# Tuning a nanobody against (R)-specific enoyl-CoA hydratase

The target was the (R)-specific enoyl-CoA hydratase from the Chryseobacterium group.

Target sequence: MILSLNQIFQHQFTVDSTVYEGFKEIFQDKNALHTNEEFAKKKGFAGKVMHGNILNGFISYFIGELLPTDEMMILSQSINFKNPVYLNDILEFEAIVIEQSEAVKVDLMKFKFVNSALKTVASGKIQIKELI

Starting nanobody, numbered sequentially rather than by an antibody scheme: QVQLVESGGGLAQAGGSLRLSCAASGRTSSLTIMAWFRQPPGKEREFVAAGLVWNGRTYYADSVKGRFTISRDNAKNTVYLQMNSLKPEDTAVYYCAASNWISGRKPEEYDYWGQGTQVTVSS

Co-folded model of the target and the binder:
């Protein structure tokens, strides 16, 4: 196994305008919650809310670029969205290996994104196959 | 297992300063966050400040922001709370807390606790 039990990964992500505009234009999710400040405020938010699935894009970057090997494949993942993310929010990401099956070379990781108020914006699990 | 020991509490005058220390011992290499909480007389334990181990990012309760500073000496596995411009309402038992997982502002999210140190601020 390349990964180890209790191995921790940490990274800081920012939902800047490049990320927001890119996600919106590539995937065409132009829902008023994400694009209209007045609509979002009427619904009780501080402003337009960033697409939750942007965080799955950050997870893809984590698996593809931040692991000690690129010979990995995501088998499954889950994500729970707990608090809104706003433009230019700085998110602290942490992931930890909580289970391993050496016989099938599978790792289970849990993860969390935390905002500048130290509140969880999302959490979940990632199951990874090591291809080596 | 991690043990946390606070020191530096005591009596201060309003407008004065105190510096609290929290020494961590045991299996400290897996700690990801260290924090200070306080329990004022007759109140619940409340968040004061936290620092992430890996990048040094800090967080403060609004009531202490600008007056208190959390810092860490990685070589000594020690976190500090510099308390300036002390007020009578800062009177509390101050607790050091830590976790092996990024935790929020709630006490139940932290795995390890010190015994606490009394801070009393008189006018």
């Amino acid at each position: 196994m390349i990964l180890s039990l209790n191995q921790i990964f940490q990274h800081q992500f920012t939902v800047d305008s490049t990320v927001y505009e890119g996600f919106k234009e590539i995937f065409q999710d132009k829902n008023a919650l994400h694009t209209n400040e007045e609509f979002a405020k009427k619904k009780g938010f501080a402003g337009k809310v960033m697409h939750g699935n942007i965080l799955n894009g950050f997870i893809s970057y984590f698996i593809g670029e931040l692991l000690p090997t690129d010979e990995m494949m995501i088998l499954s993942q889950s994500i729970n969205f707990k608090n809104p993310v706003y433009l230019n929010d700085i998110l602290e990401f942490e992931a930890i290996v909580i289970e391993q099956s050496e016989a099938v070379k599978v790792d289970l990781m849990k993860f969390k994104f935390v905002n500048s108020a130290l509140k969880t914006v999302a959490s979940g699990k990632i199951q990874i196959k090591e291809l080596i | 297992q991690v043990q946390l020991v606070e020191s530096g509490g005591g009596l201060a005058q309003a407008g004065g300063s105190l510096r609290l220390s929290c020494a961590a011992s045991g299996r400290t290499s897996s700690l990801t966050i260290m924090a200070w909480f306080r329990q004022p007389p007759g109140k619940e334990r409340e968040f004061v400040a936290a620092g992430l181990v890996w990048n040094g990012r800090t967080y403060y309760a609004d009531s202490v922001k600008g007056r208190f500073t959390i810092s860490r000496d990685n070589a000594k596995n020690t976190v500090y709370l510099q308390m300036n411009s002390l007020k009578p309402e800062d009177t509390a038992v101050y607790y050091c807390a830590a976790s092996n997982w990024i935790s929020g502002r709630k006490p139940e999210e932290y795995d390890y606790w010190g015994q606490g140190t009394q801070v009393t601020v008189s006018s």

Every structure and binding outcome here was computed, and none was checked by experiment.

## CDR2 and CDR3 at the target's glutamates

The first variant made the substitutions S30T/N55L/Y110S in the starting design, our initial baseline. N55, in CDR2, had hydrogen-bonded to target E92, while S30 in CDR1 and Y110 in CDR3 only grazed target I8 and L118, respectively. The variant was predicted to bind far worse and could not be placed reliably on the target. Leucine cannot make asparagine's side-chain hydrogen bond, but with three changes at once, the cause remained open.

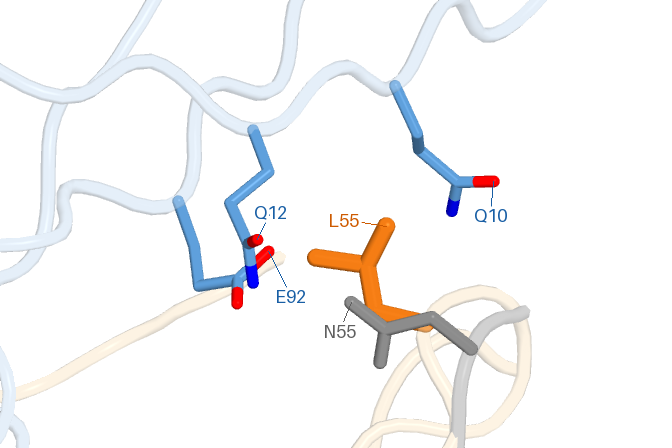
N55L, laid onto the earlier design's pose near target Q10, Q12 and E92, with the old side chain gray, the new one orange and target residues blue. Dashes in these pictures mark polar contacts in a single prediction; the text goes by what most predictions agree on, which may be fewer bonds.

Next came I102W, in CDR3. The isoleucine had rested against target E94, K112 and V114, its backbone hydrogen-bonded to E94 and K112. The calculation disfavored the substitution. Tryptophan kept the backbone bonds but traded packing on K112 for packing on target E92. Those contacts did not explain the loss, though the large ring may have fitted awkwardly against the strands.

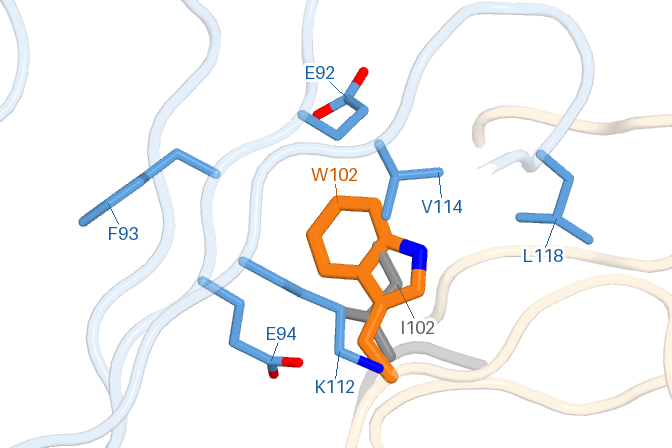
I102W among target E92, E94, K112 and V114.

T32H/W54Q/I102Y altered all three loops. T32 had leaned on target E94, W54 had covered target Q10 and H11, and I102 had sat against target E94, K112 and V114. This combination was predicted to be severely damaging, and no dependable complex emerged. Two enlarged side chains may have crowded E94, although removing the ring at 54 could also have mattered.

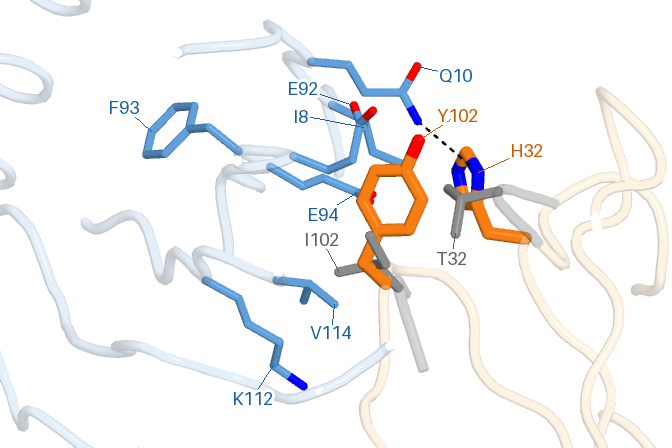
I102Y and T32H near target I8, Q10, E92, E94, K112 and V114.

S30N changed only the CDR1 serine that had brushed target I8. It was predicted to be neutral and was not kept. The asparagine found no lasting partner, suggesting that this peripheral position contributed little.

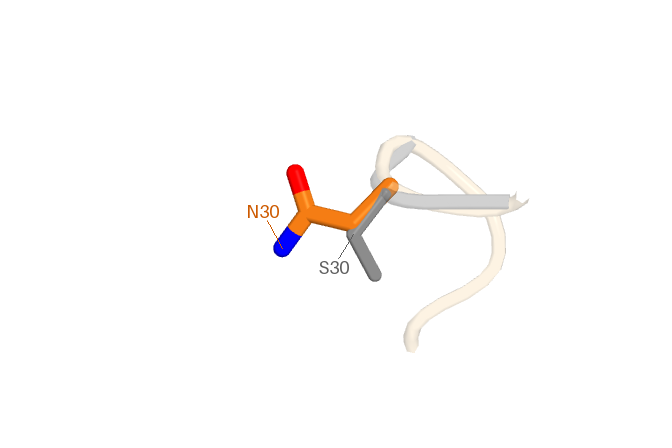
S30N, with no target residue near enough to be drawn.

In I102S/S103T, serine replaced the isoleucine lying on target E94, K112 and V114, and threonine replaced a serine that had skimmed target L118. The pair was computed to be unfavorable. S102 retained only a faint touch on K112 and lost its backbone hydrogen bonds, while T103 picked up one to K112. A nonpolar side chain at 102 probably helped hold the backbone against the target's strands.

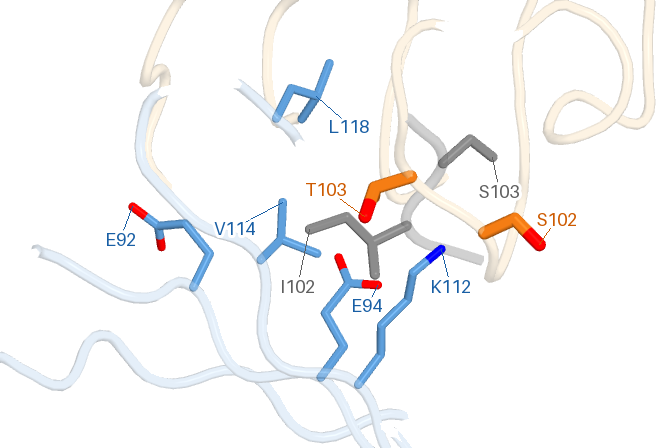
I102S and S103T beside target E92, E94, K112, V114 and L118.

Further along CDR3, G104V gave a side chain to a glycine that had just reached target L118. This variant was predicted to bind worse. Yet valine packed against target L118 and K119, and binder E109 gained a salt bridge to target K112. Added contacts could not account for a loss; perhaps the loop needed glycine's backbone freedom.

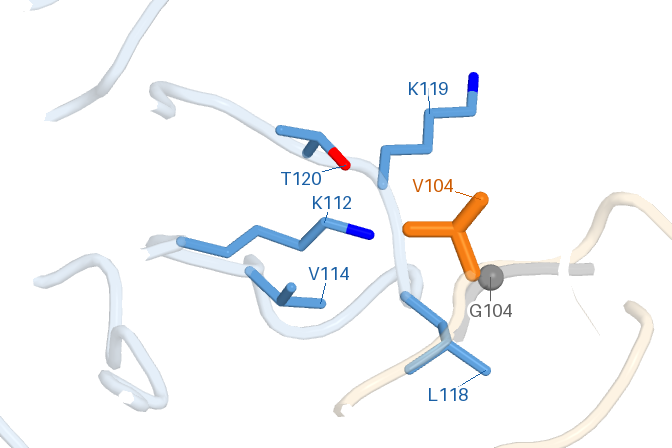
G104V with target K112, V114, L118, K119 and T120.

N55D/R57L took us back to CDR2. N55 had hydrogen-bonded to target E92, and R57 had formed a salt bridge with that glutamate while lying against it and target I90 and S116. The change was predicted to be strongly deleterious. D55 put a negative charge close to E92, and L57 offered it only packing. Replacing attraction with repulsion likely outweighed the new hydrogen bonds from binder T32 and W54 to target E94 and E92.

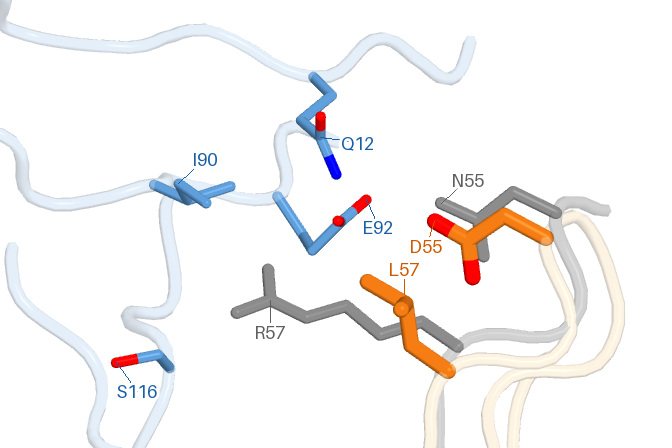
R57L and N55D near target Q12, I90, E92 and S116.

I102L/Y110I reshaped the side chain on target E94, K112 and V114 and replaced the tyrosine at the fringe of target L118. It was predicted to be tolerated, with no real gain, so the baseline stayed. L102 kept the backbone bonds and packed against target E92, E94 and V114, while I110 made no persistent contact. Binder T32, R105 and E109 gained polar contacts. Leucine appeared to be a reasonable match for isoleucine in size and hydrophobicity.

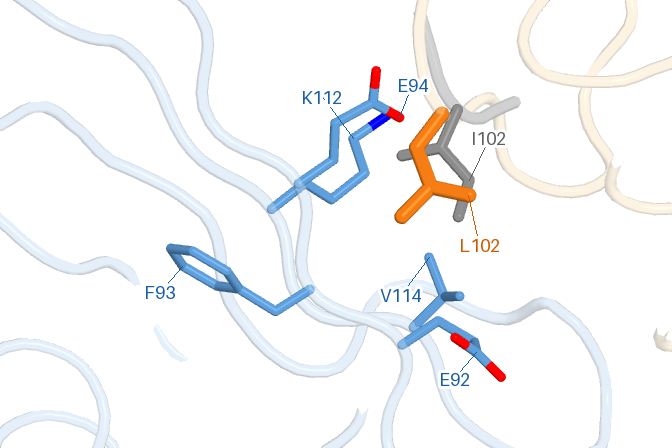
I102L against target E92, F93, E94, K112 and V114.

## Across the face of the strands

N55H/W101E/S103M included the CDR3 tryptophan that had spread over target E94, A95, I96, K110, F111 and K112. N55 had bonded to target E92, and S103 had lightly touched target L118. The calculation strongly disfavored this variant and gave no trustworthy binding arrangement. Exchanging a broad ring for a carboxylate near E94 was a plausible cause, though it was not tested alone.

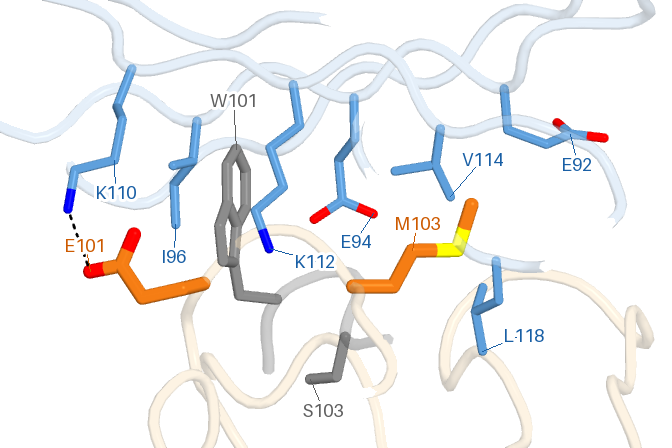
W101E and S103M with target E94, I96, K110, K112 and L118.

S30D/T32G changed two CDR1 residues, the serine grazing target I8 and the threonine resting on target E94. Predicted binding was worse. Neither new residue held a contact, and despite gains elsewhere in CDR3, binder W101 lost its packing on target E94 and A95. T32 may therefore have helped seat that ring.

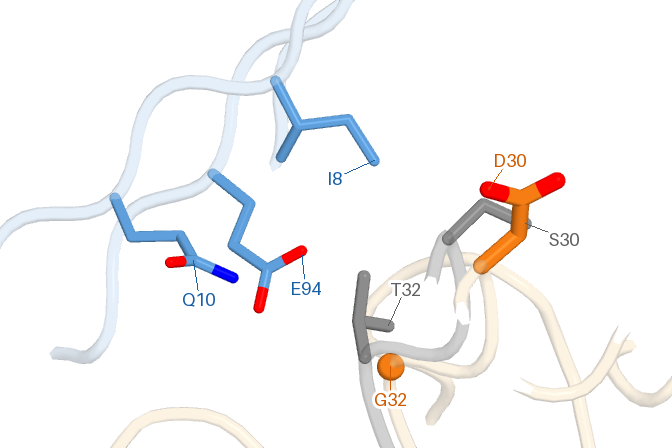
T32G and S30D near target I8, Q10 and E94.

W54I/R105T replaced the ring over target Q10 and H11, along with a CDR3 arginine that had hydrogen-bonded to the backbone of target A117. Together they were predicted to be damaging. I54 settled on target I8 and Q10, and T105 on target L118, but binder I33 lost its packing on L118, as did binder R57 on target I90 and E92. The shorter side chains may have shifted the nanobody, besides costing a hydrogen bond.

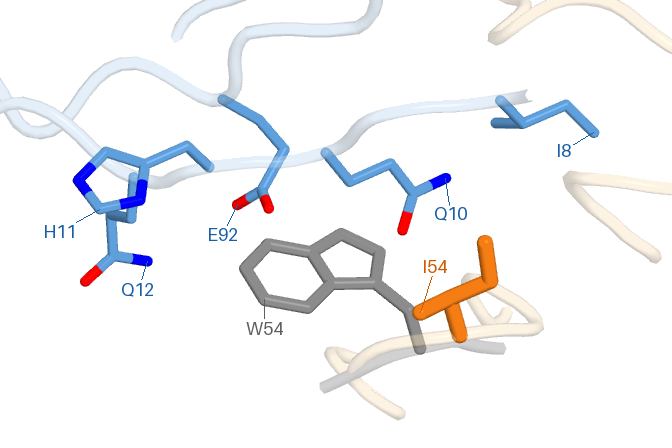
W54I beside target I8, Q10, H11, Q12 and E92.

With L52F/S103P, the residues in question were a CDR2 leucine against target E92 and the serine skimming target L118. The result was computed to be unfavorable. F52 reached target V114 and L118 as well as E92, P103 made only glancing contacts, and binder R57 stopped packing on E92. The ring might have displaced that arginine, or proline might have strained CDR3.

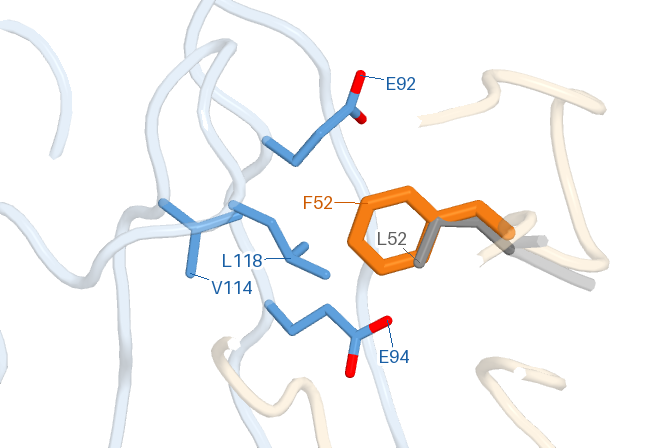
L52F among target E92, E94, V114 and L118.

W54Y/I102L exchanged the tryptophan on target Q10 and H11 and the isoleucine on target E94, K112 and V114. This variant was predicted to bind better and became the baseline. Y54 packed against target Q10 and E92 and hydrogen-bonded to E92, while L102 also reached E92 and preserved the backbone bonds. Binder R105 gained packing on target K119, and binder E109 a salt bridge to K112. Since I102L had appeared in a neutral variant, tyrosine's hydroxyl was an attractive explanation, but neither substitution was isolated.

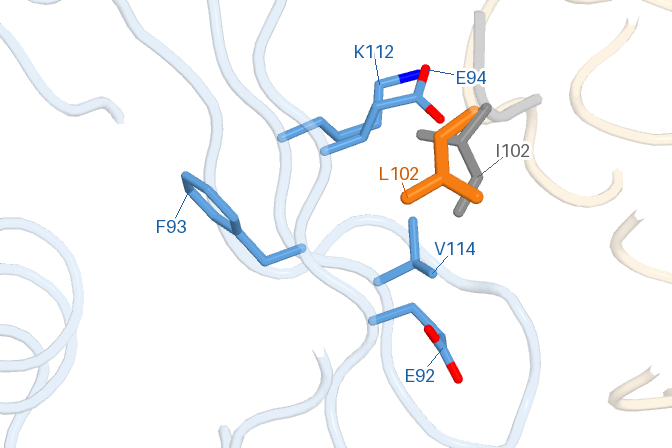
I102L with target E92, F93, E94, K112 and V114.

On that background, I33D/N55R introduced two charges. I33, in CDR1, had made a hydrophobic contact with target L118, and N55 still bonded to target E92. The pair was predicted to be highly deleterious, leaving no credible docked structure. Burying aspartate against leucine would be costly, and arginine may have been too long for position 55, however well its charge suited E92.

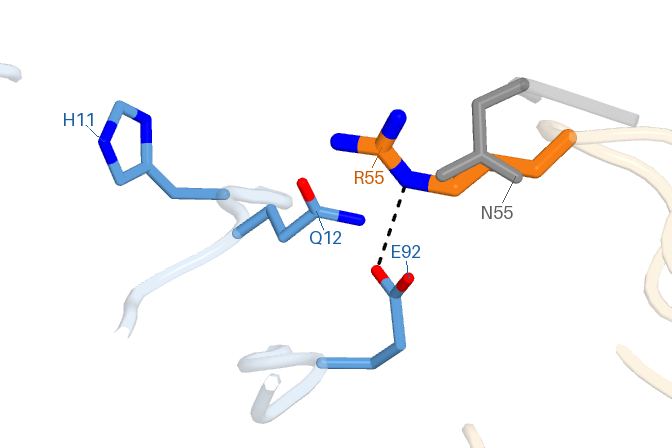
N55R near target H11, Q12 and E92.

W101F, on its own, shrank the ring lying across target E94, A95, I96, K110, F111 and K112. The calculation favored it, and it joined W54Y/I102L in the baseline. Phenylalanine touched the very same residues, so the contacts offered no explanation. The smaller, wholly nonpolar ring may have fitted more comfortably against I96 and the hydrocarbon portions of the lysines.

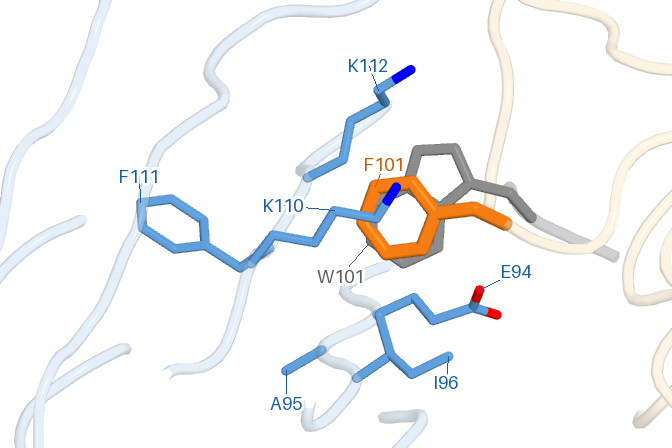
W101F against target E94, A95, I96, K110, F111 and K112.

## The rim and the patch around target E92

S30T/N100T/S103A involved only light contacts: S30 with target I8, N100 in CDR3 with target I8 and E94, and S103, in this baseline, with target K112, V114 and L118. The set was predicted to be neutral and was not carried forward. T30 had no stable partner, while T100 and A103 grazed the same residues as before. These positions seemed to accept modest changes.

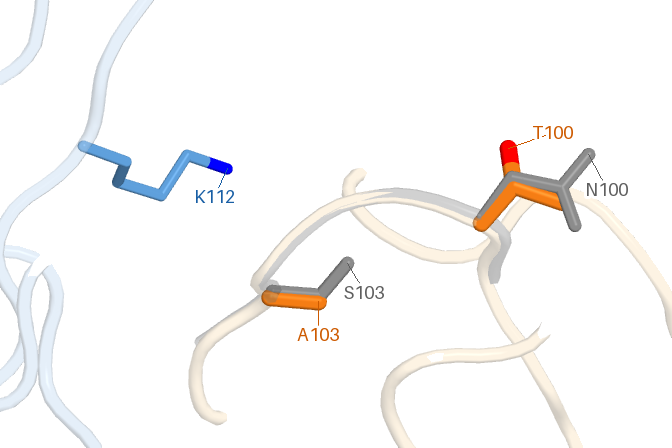
S103A and N100T, shown with target K112.

S29D/N100T/Y110W changed a CDR1 serine with no regular target contact, the asparagine brushing target I8 and E94, and the tyrosine at the edge of target L118. It was predicted to be beneficial, and all three substitutions entered the baseline. The new residues touched the target as little as the old ones had, and binder N55 even lost its hydrogen bond to target E92. The contacts left this gain unexplained; an effect on loop shape was one possibility.

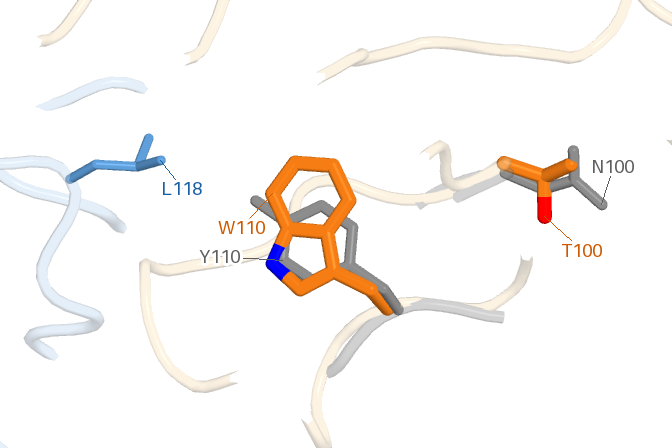
N100T and Y110W, shown with target L118.

Y54E/R57G replaced two partners of target E92. Y54 had hydrogen-bonded to it and packed against it and target Q10. R57 had supplied the salt bridge, while resting on target I90 and bonding to its backbone. The variant was computed to be very unfavorable and was dropped. E54 kept only the Q10 contact, and G57 held none. E92 had lost both partners and gained an acidic neighbor, which probably explained the decline.

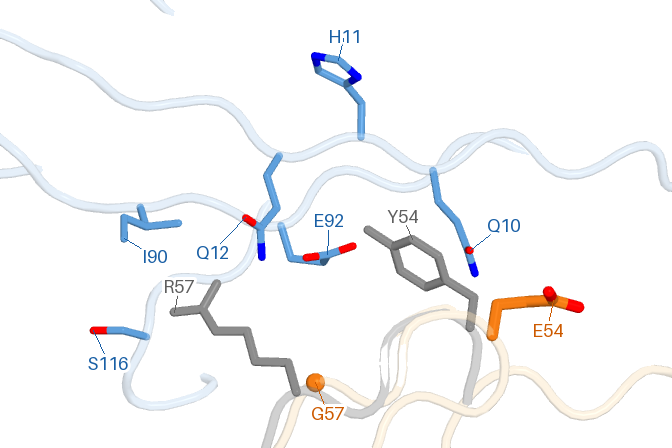
Y54E and R57G near target Q10, I90, E92 and S116.

## The whole interface

The best design carried S29D/W54Y/N100T/W101F/I102L/Y110W. It was predicted to bind far better than the starting nanobody, with a confidently modelled interface.

Final sequence: QVQLVESGGGLAQAGGSLRLSCAASGRTDSLTIMAWFRQPPGKEREFVAAGLVYNGRTYYADSVKGRFTISRDNAKNTVYLQMNSLKPEDTAVYYCAASTFLSGRKPEEWDYWGQGTQVTVSS

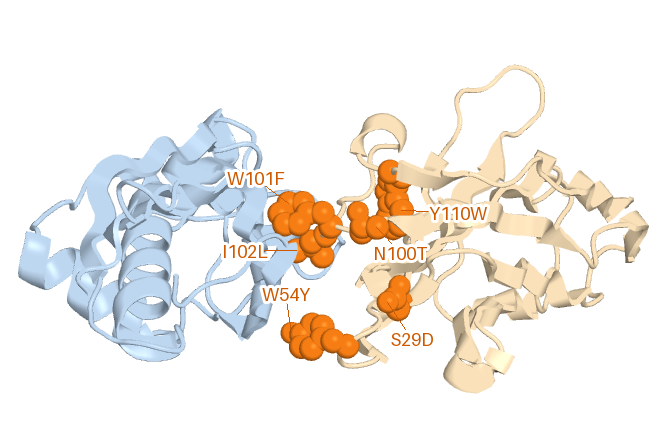
The final complex, with the target pale blue, the binder pale orange and side chains that differ from the start as orange spheres.

So what did this target want from a binder? On its strands, the predictions favored an aromatic ring at binder position 101, phenylalanine over tryptophan, and a medium aliphatic residue at 102, leucine or isoleucine, with its backbone bonded to target E94 and K112. Around target E92, they favored arginine at 57 for the salt bridge and an aromatic residue at 54, where the best design had a hydrogen-bonding tyrosine.

Around that core, binder T32 and L52 rested on the target's glutamates, and binder I33, F47 and Y59 gave target L118 nonpolar surroundings. Binder R105 bonded to the backbone of that target loop, and binder E109 paired with target K112.

The predictions disfavored valine in place of G104 and tryptophan at 102. With less certainty, because the substitutions came in groups, they also argued against acidic residues at 33, 54, 55 or 101, a small polar residue at 102, and any loss of R57. Extra contacts alone did not ensure better predicted binding: the favored designs complemented the target's glutamates and covered its strands with nonpolar side chains of moderate size.